Biochemist: The target is an S-protein homolog from Liquidambar formosana: MGPWHGYVLFFLLALSLTQSSVTASIFRKKHHVFIENGLDNYTLQAHCKSKDDDLGLHAIPPKGLFQWHFYGNFWLTTLFFCNTWWHSGQRVFDVYDMRNRELCNYCNYADCHWRAANDGVYLYNYENSSYMKMYEWVK
The starting nanobody is: EVQLVESGGGLVQAGESLRLSCAASGSLAGADIAGWYRQPPGKQREGVAAISSDGIIKYAESVKGRFAISKANAKNTVYLQMNSLRPEDTAVYYCKVKLSGRFYWGQGTQVTVSS

Computed backbone of the complex, before any changes:
């Protein structure tokens, strides 16, 4: 038994353990939130938080996008909300809420894609592949 | 896509037991989390018991020592054994599973515990 056999066995064991870990990670999906600025030539301000994370203030330029991902908590109760505002309006709303079956249905239980428009805040509904107005702006 | 159907609810007297079942239309072996949640009348939905893919089990404090969750992968079923039931356990009980990055919910089963 030469040193080559020991090296190969150790390498295969290391690959097996690494591959197991990578395989588990690959099958565990992330959840995403997208905040798209569909306003006509206005910057959208967005300040988004959960209980444990403050994502900070983001100035989203016209046609811009702000996004993040997460895995959810053990109880599957993770909630993110955003304060959004621009020249002509403001709205605070939940952008992802694992306790909200209706919202999760629209997001295909995975990703929520929001679009700000001049007349309101829209959510992409994966069931019918279209945007729905969810909120009016508060002026 | 996985469908979940809860059963085993009903009307019982305080101190009695019930066993809830959540039958899945597909394999639960790869579920990140499988668990039971409940919504008491006029209150928000709350977690009751859950089991992770790692075998970690958590219970709500109000049910520890009285309820037991189990997962029978061979039967694609999650169980909730509920012992020493109290009127405050009255709720609609829901099964929830996270599998392949998606959540699945059952329609719920009513549990009513009378004094």
């Amino acid at each position: 038994m030469g040193p080559w056999h020991g090296y190969v066995l150790f390498f295969l064991l290391a690959l097996s353990l690494t591959q197991s870990s990578v395989t588990a990670s690959i099958f565990r999906k992330k959840h995403h939130v997208f905040i798209e600025n569909g306003l006509d030539n206005y910057t959208l301000q967005a300040h988004c938080k959960s209980k444990d994370d403050d994502l900070g203030l983001h100035a989203i330029p016209p046609k811009g996008l702000f996004q993040w991902h997460f895995y959810g908590n053990f109880w599957l109760t993770t909630l993110f909300f955003c304060n959004t505002w621009w020249h002509s309006g403001q709205r605070v709303f939940d952008v992802y809420d694992m306790r909200n079956r209706e919202l999760c249905n629209y997001c295909n239980y995975a990703d929520c894609h929001w679009r700000a428009a001049n007349d309101g805040v829209y959510l992409y509904n994966y069931e019918n592949s279209s945007y729905m107005k969810m909120y009016e702006w508060v002026k | 896509e996985v469908q979940l159907v809860e059963s085993g609810g009903g009307l019982v007297q305080a101190g009695e037991s019930l066993r809830l079942s959540c039958a899945a239309s597909g394999s639960l072996a790869g579920a990140d989390i499988a668990g039971w949640y409940r919504q008491p009348p006029g209150k928000q939905r709350e977690g009751v018991a859950a089991i992770s893919s790692d075998g970690i089990i958590k219970y709500a404090e109000s049910v520890k020592g009285r309820f037991a969750i189990s997962k029978a992968n061979a039967k694609n079923t999650v169980y909730l054994q509920m012992n020493s039931l109290r009127p405050e356990d009255t709720a609609v009980y829901y099964c929830k599973v996270k599998l392949s990055g998606r959540f699945y919910w059952g329609q719920g089963t009513q549990v009513t515990v009378s004094s």
Where does it sit?

Structural biologist: Mainly on the target's Phe74, Trp75 and Leu76 loop, and on nearby Met98, Arg101 and Tyr109. Numbering is sequential along each chain, without an antibody scheme. All structures and binding effects here are computed, not measured.

Biochemist: What does Lys98Ala do? This CDR3 lysine hydrogen-bonds to target His31 and the Tyr71 backbone, and rests against Leu76.

Structural biologist: Predicted affinity increases, so we keep it. Alanine only grazes target Ile26 and Leu76. Burying lysine's charge may cost more than its hydrogen bonds repay.

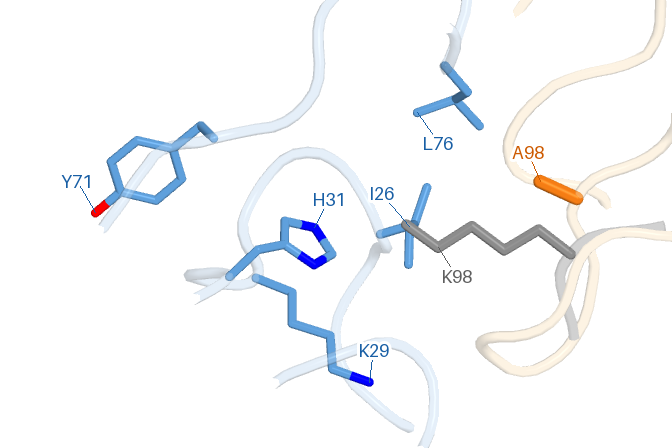
Lys98Ala near target Ile26, His31, Tyr71 and Leu76, with the old side chain gray, the new one orange and target residues blue. Only one of the repeated predictions is pictured each time, with dashes for its possible hydrogen bonds; the text counts only contacts that most of the models share.

Biochemist: And Lys96Arg, also in CDR3? The lysine lies against target Leu76 and hydrogen-bonds to the backbone of Leu76 and Met98.

Structural biologist: This mutant is predicted to bind more tightly and becomes the best design so far. Arginine keeps those contacts and adds the target's Trp75 backbone, probably because its broad guanidinium group can donate hydrogen bonds in several directions.

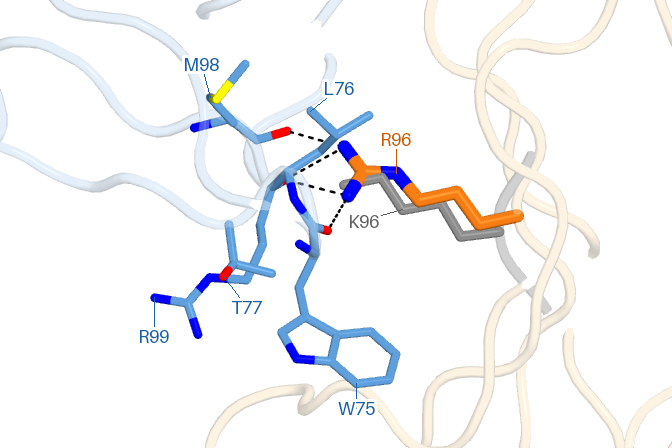
Lys96Arg beside target Trp75, Leu76 and Met98.

Biochemist: What if Arg96Ser replaces that arginine, with its bonds to the target backbone?

Structural biologist: Predicted affinity decreases sharply, so arginine stays. Serine hardly reaches target Leu76, the backbone bonds disappear and the nanobody shifts. It is presumably too short to anchor the loop.

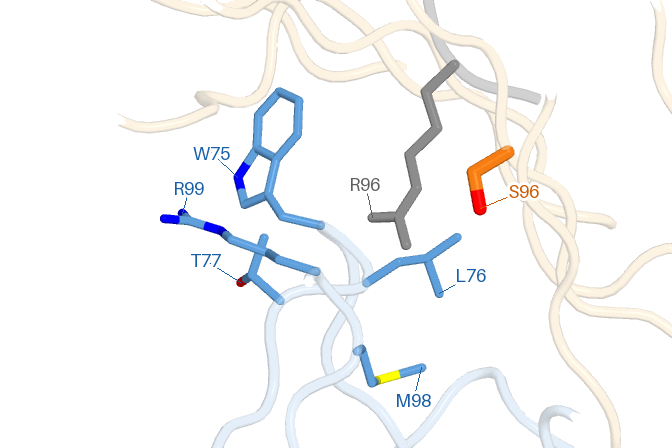
Arg96Ser beside target Trp75, Leu76 and Met98.

Biochemist: How about Phe103Met? That CDR3 ring touches target Ile26, Leu76, Met98, Cys104 and Tyr109.

Structural biologist: Predicted affinity is essentially unchanged, and phenylalanine stays. Methionine still meets target Leu76, Met98 and Tyr109, and its backbone hydrogen-bonds to Tyr109. A flexible hydrophobic chain apparently substitutes for the ring.

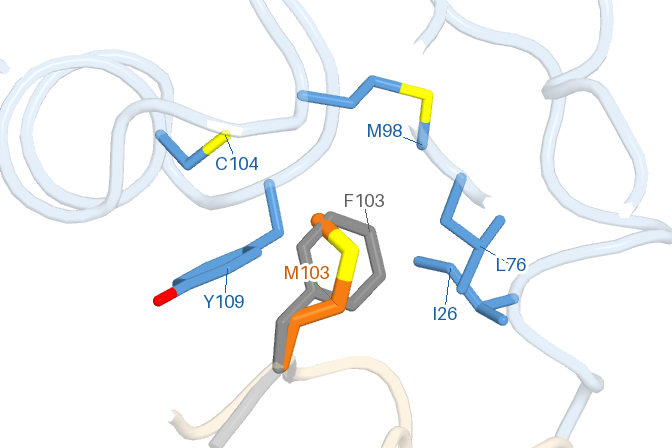
Phe103Met among target Ile26, Leu76, Met98, Cys104 and Tyr109.

Biochemist: Take Ile33Leu, Ala50Leu and Arg102Tyr together. Ile33 in CDR1 contacts target Phe27, Phe74 and Leu76; Ala50 in CDR2 meets Phe74 and Trp75; Arg102 in CDR3 leans on Tyr109.

Structural biologist: That is a much poorer predicted binder, and it is dropped. Leu33 retains only target Leu76, and binder Asp32 loses its hold on target Ser25 and Ile26. Leu50 and Tyr102 keep their partners, with Tyr102 also bonding to target Asn108. Extra bulk at 50 might displace CDR1, but no edit is isolated.

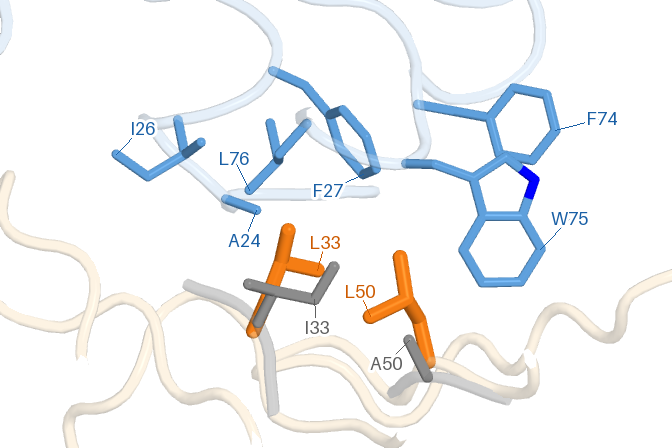
Ile33Leu and Ala50Leu near target Phe27, Phe74, Trp75 and Leu76, with the old binder overlaid on the new pose.

Biochemist: What about Ala31Val, Asp32Asn, Ile33Leu and Ile56Thr? Ala31 has no stable contact, and Asp32 touches target Ser25 and bonds to the Ile26 backbone. Ile33 meets Phe27, Phe74 and Leu76, while Ile56 in CDR2 skims Phe74.

Structural biologist: Together they are predicted to stabilize the complex, and all carry forward. Val31 and Asn32 make no lasting contact. Leu33 touches target Phe74 and Leu76, and binder Thr56 and Ser52 settle against Phe74. A closer fit around that ring may help, though credit can't be divided. Leucine at 33 is evidently acceptable.

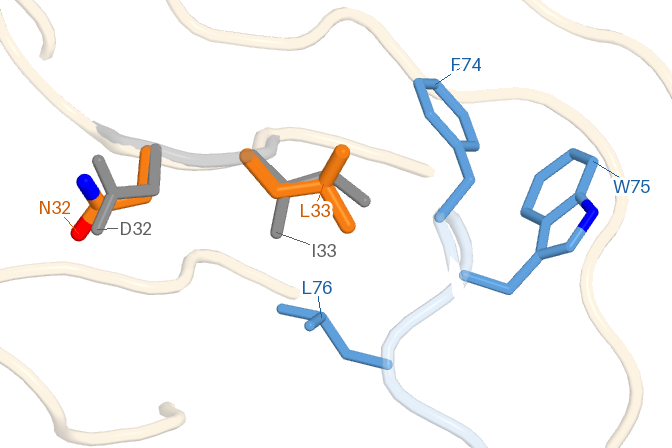
Ile33Leu and Asp32Asn with target Phe74, Trp75 and Leu76, the old binder overlaid on the new pose.

Biochemist: Consider Leu33Arg, Lys58Asn, Arg96Lys and Ala98Leu. Leu33 contacts target Phe74 and Leu76, Lys58 in CDR2 lies along Phe74 and Trp75, Arg96 bonds to the target backbone, and Ala98 brushes Leu76.

Structural biologist: The mutant is predicted to bind far more weakly and is discarded. It has no reliable placement, so its contacts are unknown. Putting a charge against the hydrophobic loop at binder position 33 is one possible cause.

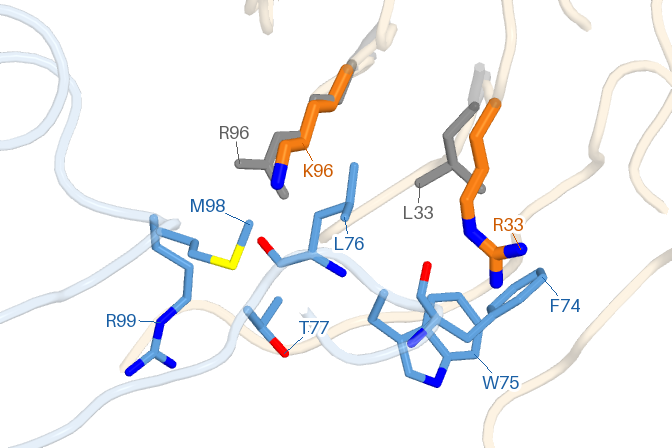
Arg96Lys and Leu33Arg near target Phe74, Trp75, Leu76 and Met98, with the mutant overlaid on the earlier pose.

Biochemist: And Tyr59Asn, Arg96Asp and Gly101Tyr? Tyr59 in CDR2 grazes target Trp75, Arg96 holds the target backbone, and Gly101 in CDR3 just reaches Lys29 and Tyr109.

Structural biologist: Predicted affinity decreases greatly, with no dependable pose, so none is kept. Aspartate cannot donate hydrogen bonds to backbone carbonyls as arginine does, which makes it a suspect, though the other edits could contribute.

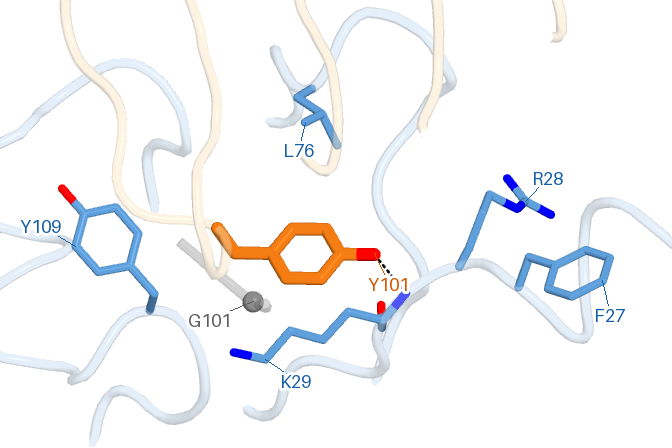
Gly101Tyr near target Phe27, Lys29, Leu76 and Tyr109.

Biochemist: What happens with Ser53Tyr, Asp54Tyr, Lys58Tyr and Gly101Tyr? Ser53 and Asp54 in CDR2 lack steady partners, Lys58 rests on target Phe74 and Trp75, and Gly101 skims Lys29 and Tyr109.

Structural biologist: They are predicted to destabilize the complex severely and are set aside. The pose is uncertain. The added rings may not fit, but I can't say which matters.

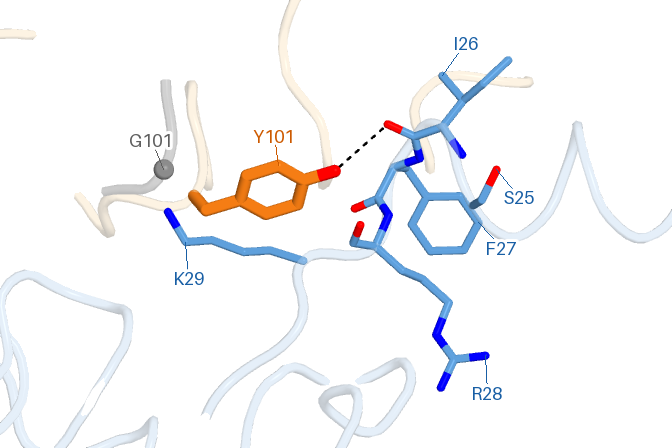
Gly101Tyr near target Ile26, Phe27 and Lys29.

Biochemist: And Gly101Ser alone, where glycine scarcely meets target Lys29 and Tyr109?

Structural biologist: Predicted binding is about level, so the best design so far stands. Serine rests against target Lys29, and CDR1 picks up target Ile26 and Phe27. There seems to be room for a small side chain, but the added contacts bring no clear gain.

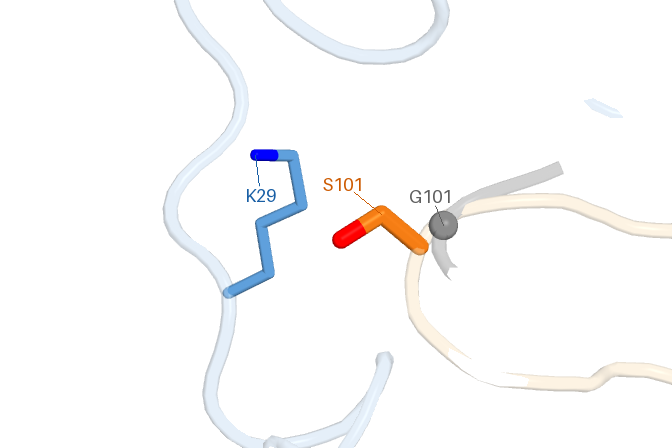
Gly101Ser beside target Lys29.

Biochemist: Suppose Gly101Ser comes with Gly55Asp in CDR2 and Ser100Gly in CDR3. Gly101 has the same light contacts, and neither Gly55 nor Ser100 has a steady one.

Structural biologist: This is a better predicted binder, and all three edits stay. Gly100 and Ser101 form backbone-to-backbone hydrogen bonds with target Ile26 and Ala24, respectively. Binder Asn32 and Leu33 gain target Phe27, while Asp55 has no stable partner. Glycine's flexibility may let CDR3 line up with the target chain.

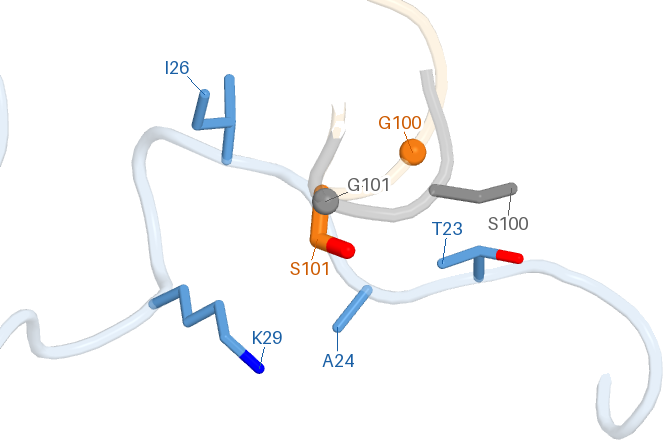
Gly101Ser and Ser100Gly beside target Ala24, Ile26 and Lys29.

Biochemist: How do Leu28Ile, Asn32Asp and Arg96Lys fare? Leu28 in CDR1 has no regular contact, Asn32 bonds to target Ser25 and touches Phe27, and Arg96 bonds to the Trp75, Leu76 and Met98 backbone.

Structural biologist: Predicted affinity decreases markedly, and we keep none. Ile28 remains unengaged. Asp32 bonds to the target's Ile26 backbone, while binder Gly100 loses its bond there. Lys96 holds only target Leu76. That fits the earlier preference for arginine, although Asp32 could share responsibility.

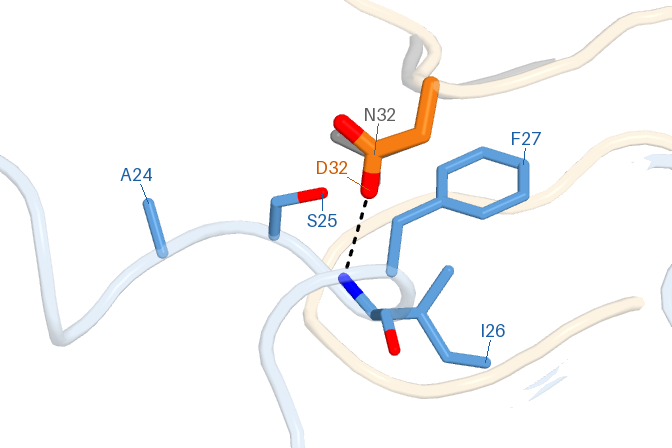
Asn32Asp beside target Ser25, Ile26 and Phe27.

Biochemist: What of Leu33Met, Arg96Ile, Ala98Ser and Ser101Ile? Leu33 touches target Phe27, Phe74 and Leu76, and Arg96 has its backbone bonds. Ala98 grazes Ile26 and Leu76, while Ser101 bonds to Ala24 and meets Lys29.

Structural biologist: The result is a far poorer predicted binder, without a trustworthy pose, and it is rejected. Isoleucine's side chain cannot replace the hydrogen bonds of Arg96, which is a plausible cause among several.

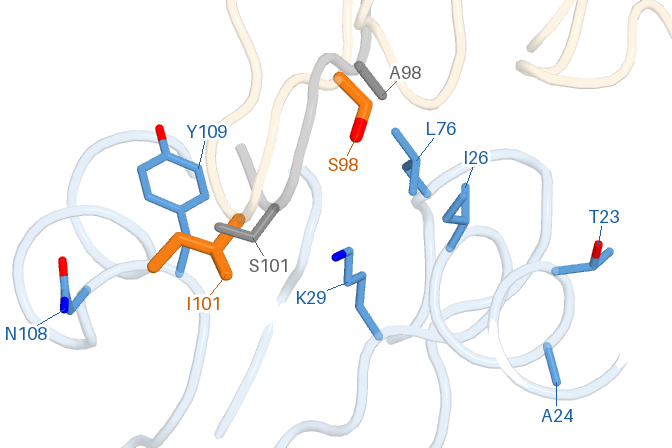
Ser101Ile and Ala98Ser near target Ala24, Ile26, Lys29 and Leu76.

Biochemist: And Lys58Trp by itself, where lysine lies against target Phe74 and Trp75?

Structural biologist: It is predicted to bind much more weakly, so lysine stays. No convincing pose emerges. Lysine's slim chain and charged tip can suit aromatic faces, whereas a rigid indole may crowd them.

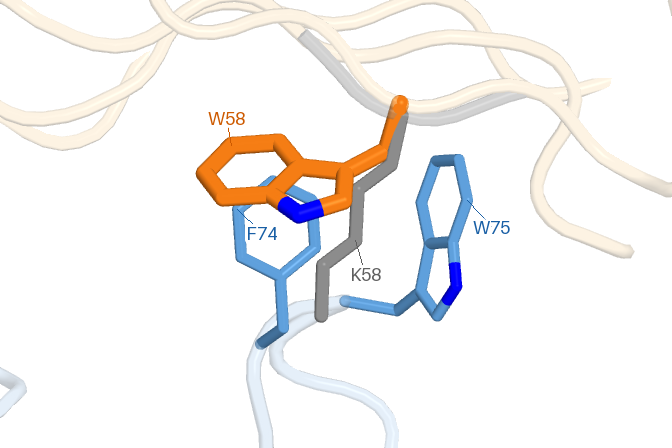
Lys58Trp by target Phe74 and Trp75, with the mutant overlaid on the earlier pose.

Biochemist: Take Ala50Met, Thr56Val, Lys58Val and Arg102Ser. Ala50 and Lys58 both contact target Phe74 and Trp75, Thr56 now has no steady partner, and Arg102 rests on Tyr109.

Structural biologist: These are predicted to destabilize the complex greatly and are not retained. The placement is unreliable. Methionine might crowd the target's rings and Val58 might fall short of them, but their effects can't be separated.

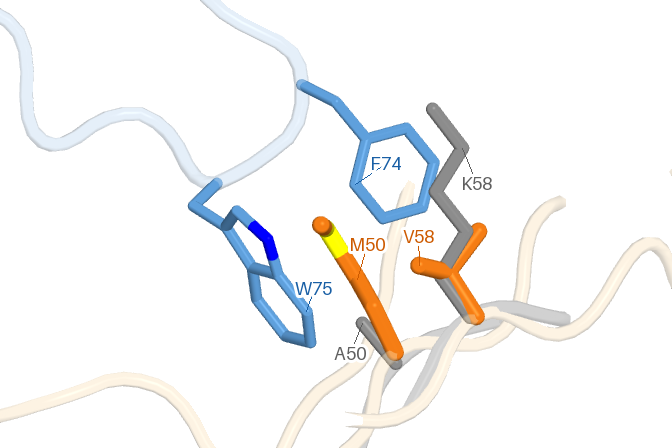
Ala50Met and Lys58Val by target Phe74 and Trp75, with the mutant overlaid on the earlier pose.

Biochemist: What does Ser101Gly do? The serine bonds through its backbone to target Ala24 and touches Lys29.

Structural biologist: Predicted affinity decreases, so serine stays. Gly101 bonds to target Lys29 instead, and binder Gly100 loses its bond to target Ile26. Since serine made little difference earlier, its value seems to depend on the accompanying edits, probably Gly100. Adjacent glycines may leave the loop too floppy.

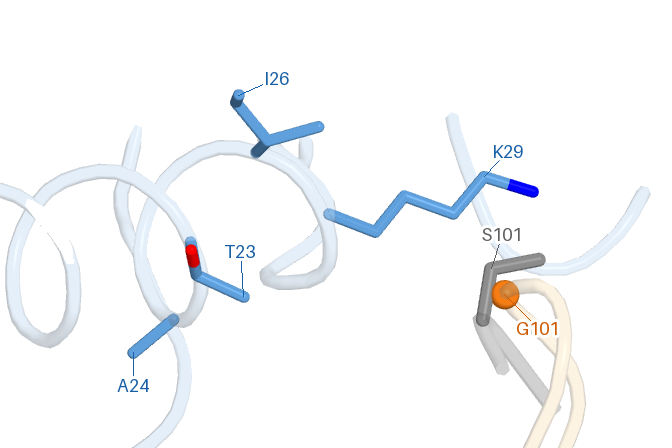
Ser101Gly beside target Ala24, Ile26 and Lys29.

Biochemist: How about Leu33Lys, Lys58Phe and Phe103Ile? Leu33 meets target Phe27, Phe74 and Leu76, and Lys58 meets Phe74 and Trp75. Phe103 now touches target Met98, Arg99, Arg101, Cys104 and Tyr109.

Structural biologist: Predicted affinity decreases steeply, no pose is credible, and the edits are dropped. A charge at 33 and a ring at 58 both echo earlier losses, but Ile103 may also fit badly.

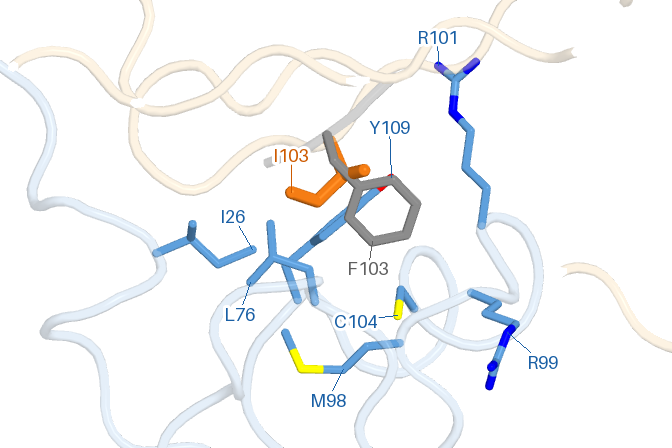
Phe103Ile near target Met98, Arg99, Arg101, Cys104 and Tyr109, with the mutant overlaid on the earlier pose.

Biochemist: And Tyr59Trp, where tyrosine only brushes target Trp75?

Structural biologist: There is no appreciable change in predicted affinity, and tyrosine stays. Tryptophan makes the same glancing contact, suggesting that this position is peripheral.

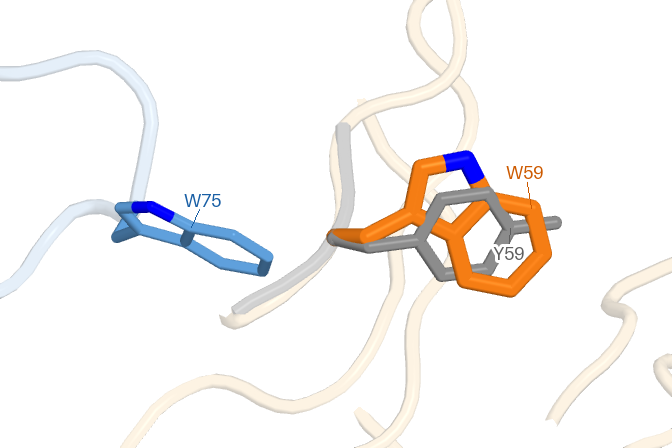
Tyr59Trp near target Trp75.

Biochemist: Which design comes out best overall?

Structural biologist: The one carrying Ala31Val, Asp32Asn, Ile33Leu, Gly55Asp, Ile56Thr, Lys96Arg, Lys98Ala, Ser100Gly and Gly101Ser. It is predicted to bind far more tightly than the start, with a confidently modelled interface.
Its sequence is: EVQLVESGGGLVQAGESLRLSCAASGSLAGVNLAGWYRQPPGKQREGVAAISSDDTIKYAESVKGRFAISKANAKNTVYLQMNSLRPEDTAVYYCRVALGSRFYWGQGTQVTVSS

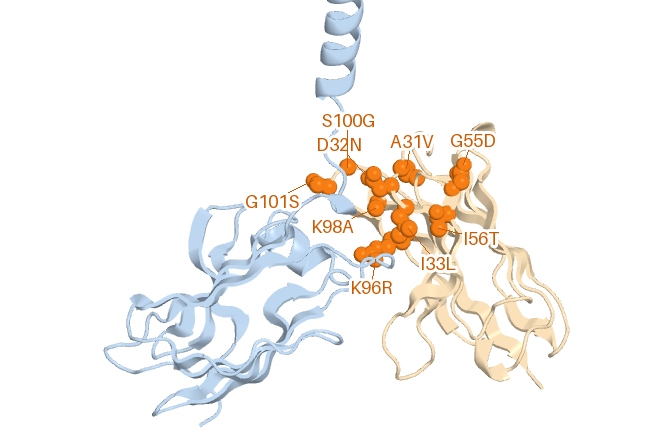
The whole final complex, with the target pale blue, the binder pale orange and side chains that differ from the start as orange spheres.

Biochemist: So what does this target want from a binder?

Structural biologist: The predictions favor arginine at binder position 96, donating hydrogen bonds to the backbone of target Trp75, Leu76 and Met98. Around the target's Phe74 to Leu76 loop, they favor hydrophobic Leu33, small Ala50 and slender Lys58, alongside framework Tyr37, which no mutant varies. In CDR3, they prefer alanine to lysine at 98, and Gly100 with Ser101 for backbone pairing with target Ile26 and Ala24. Binder position 103 suits phenylalanine or methionine against target Met98 and Tyr109.

They argue against replacing Arg96, putting tryptophan at 58, or having glycine at both 100 and 101. Other replacements at 58, positive charge at 33, and bulk at 50 or 101 also look unfavorable, though that evidence comes only from combined edits.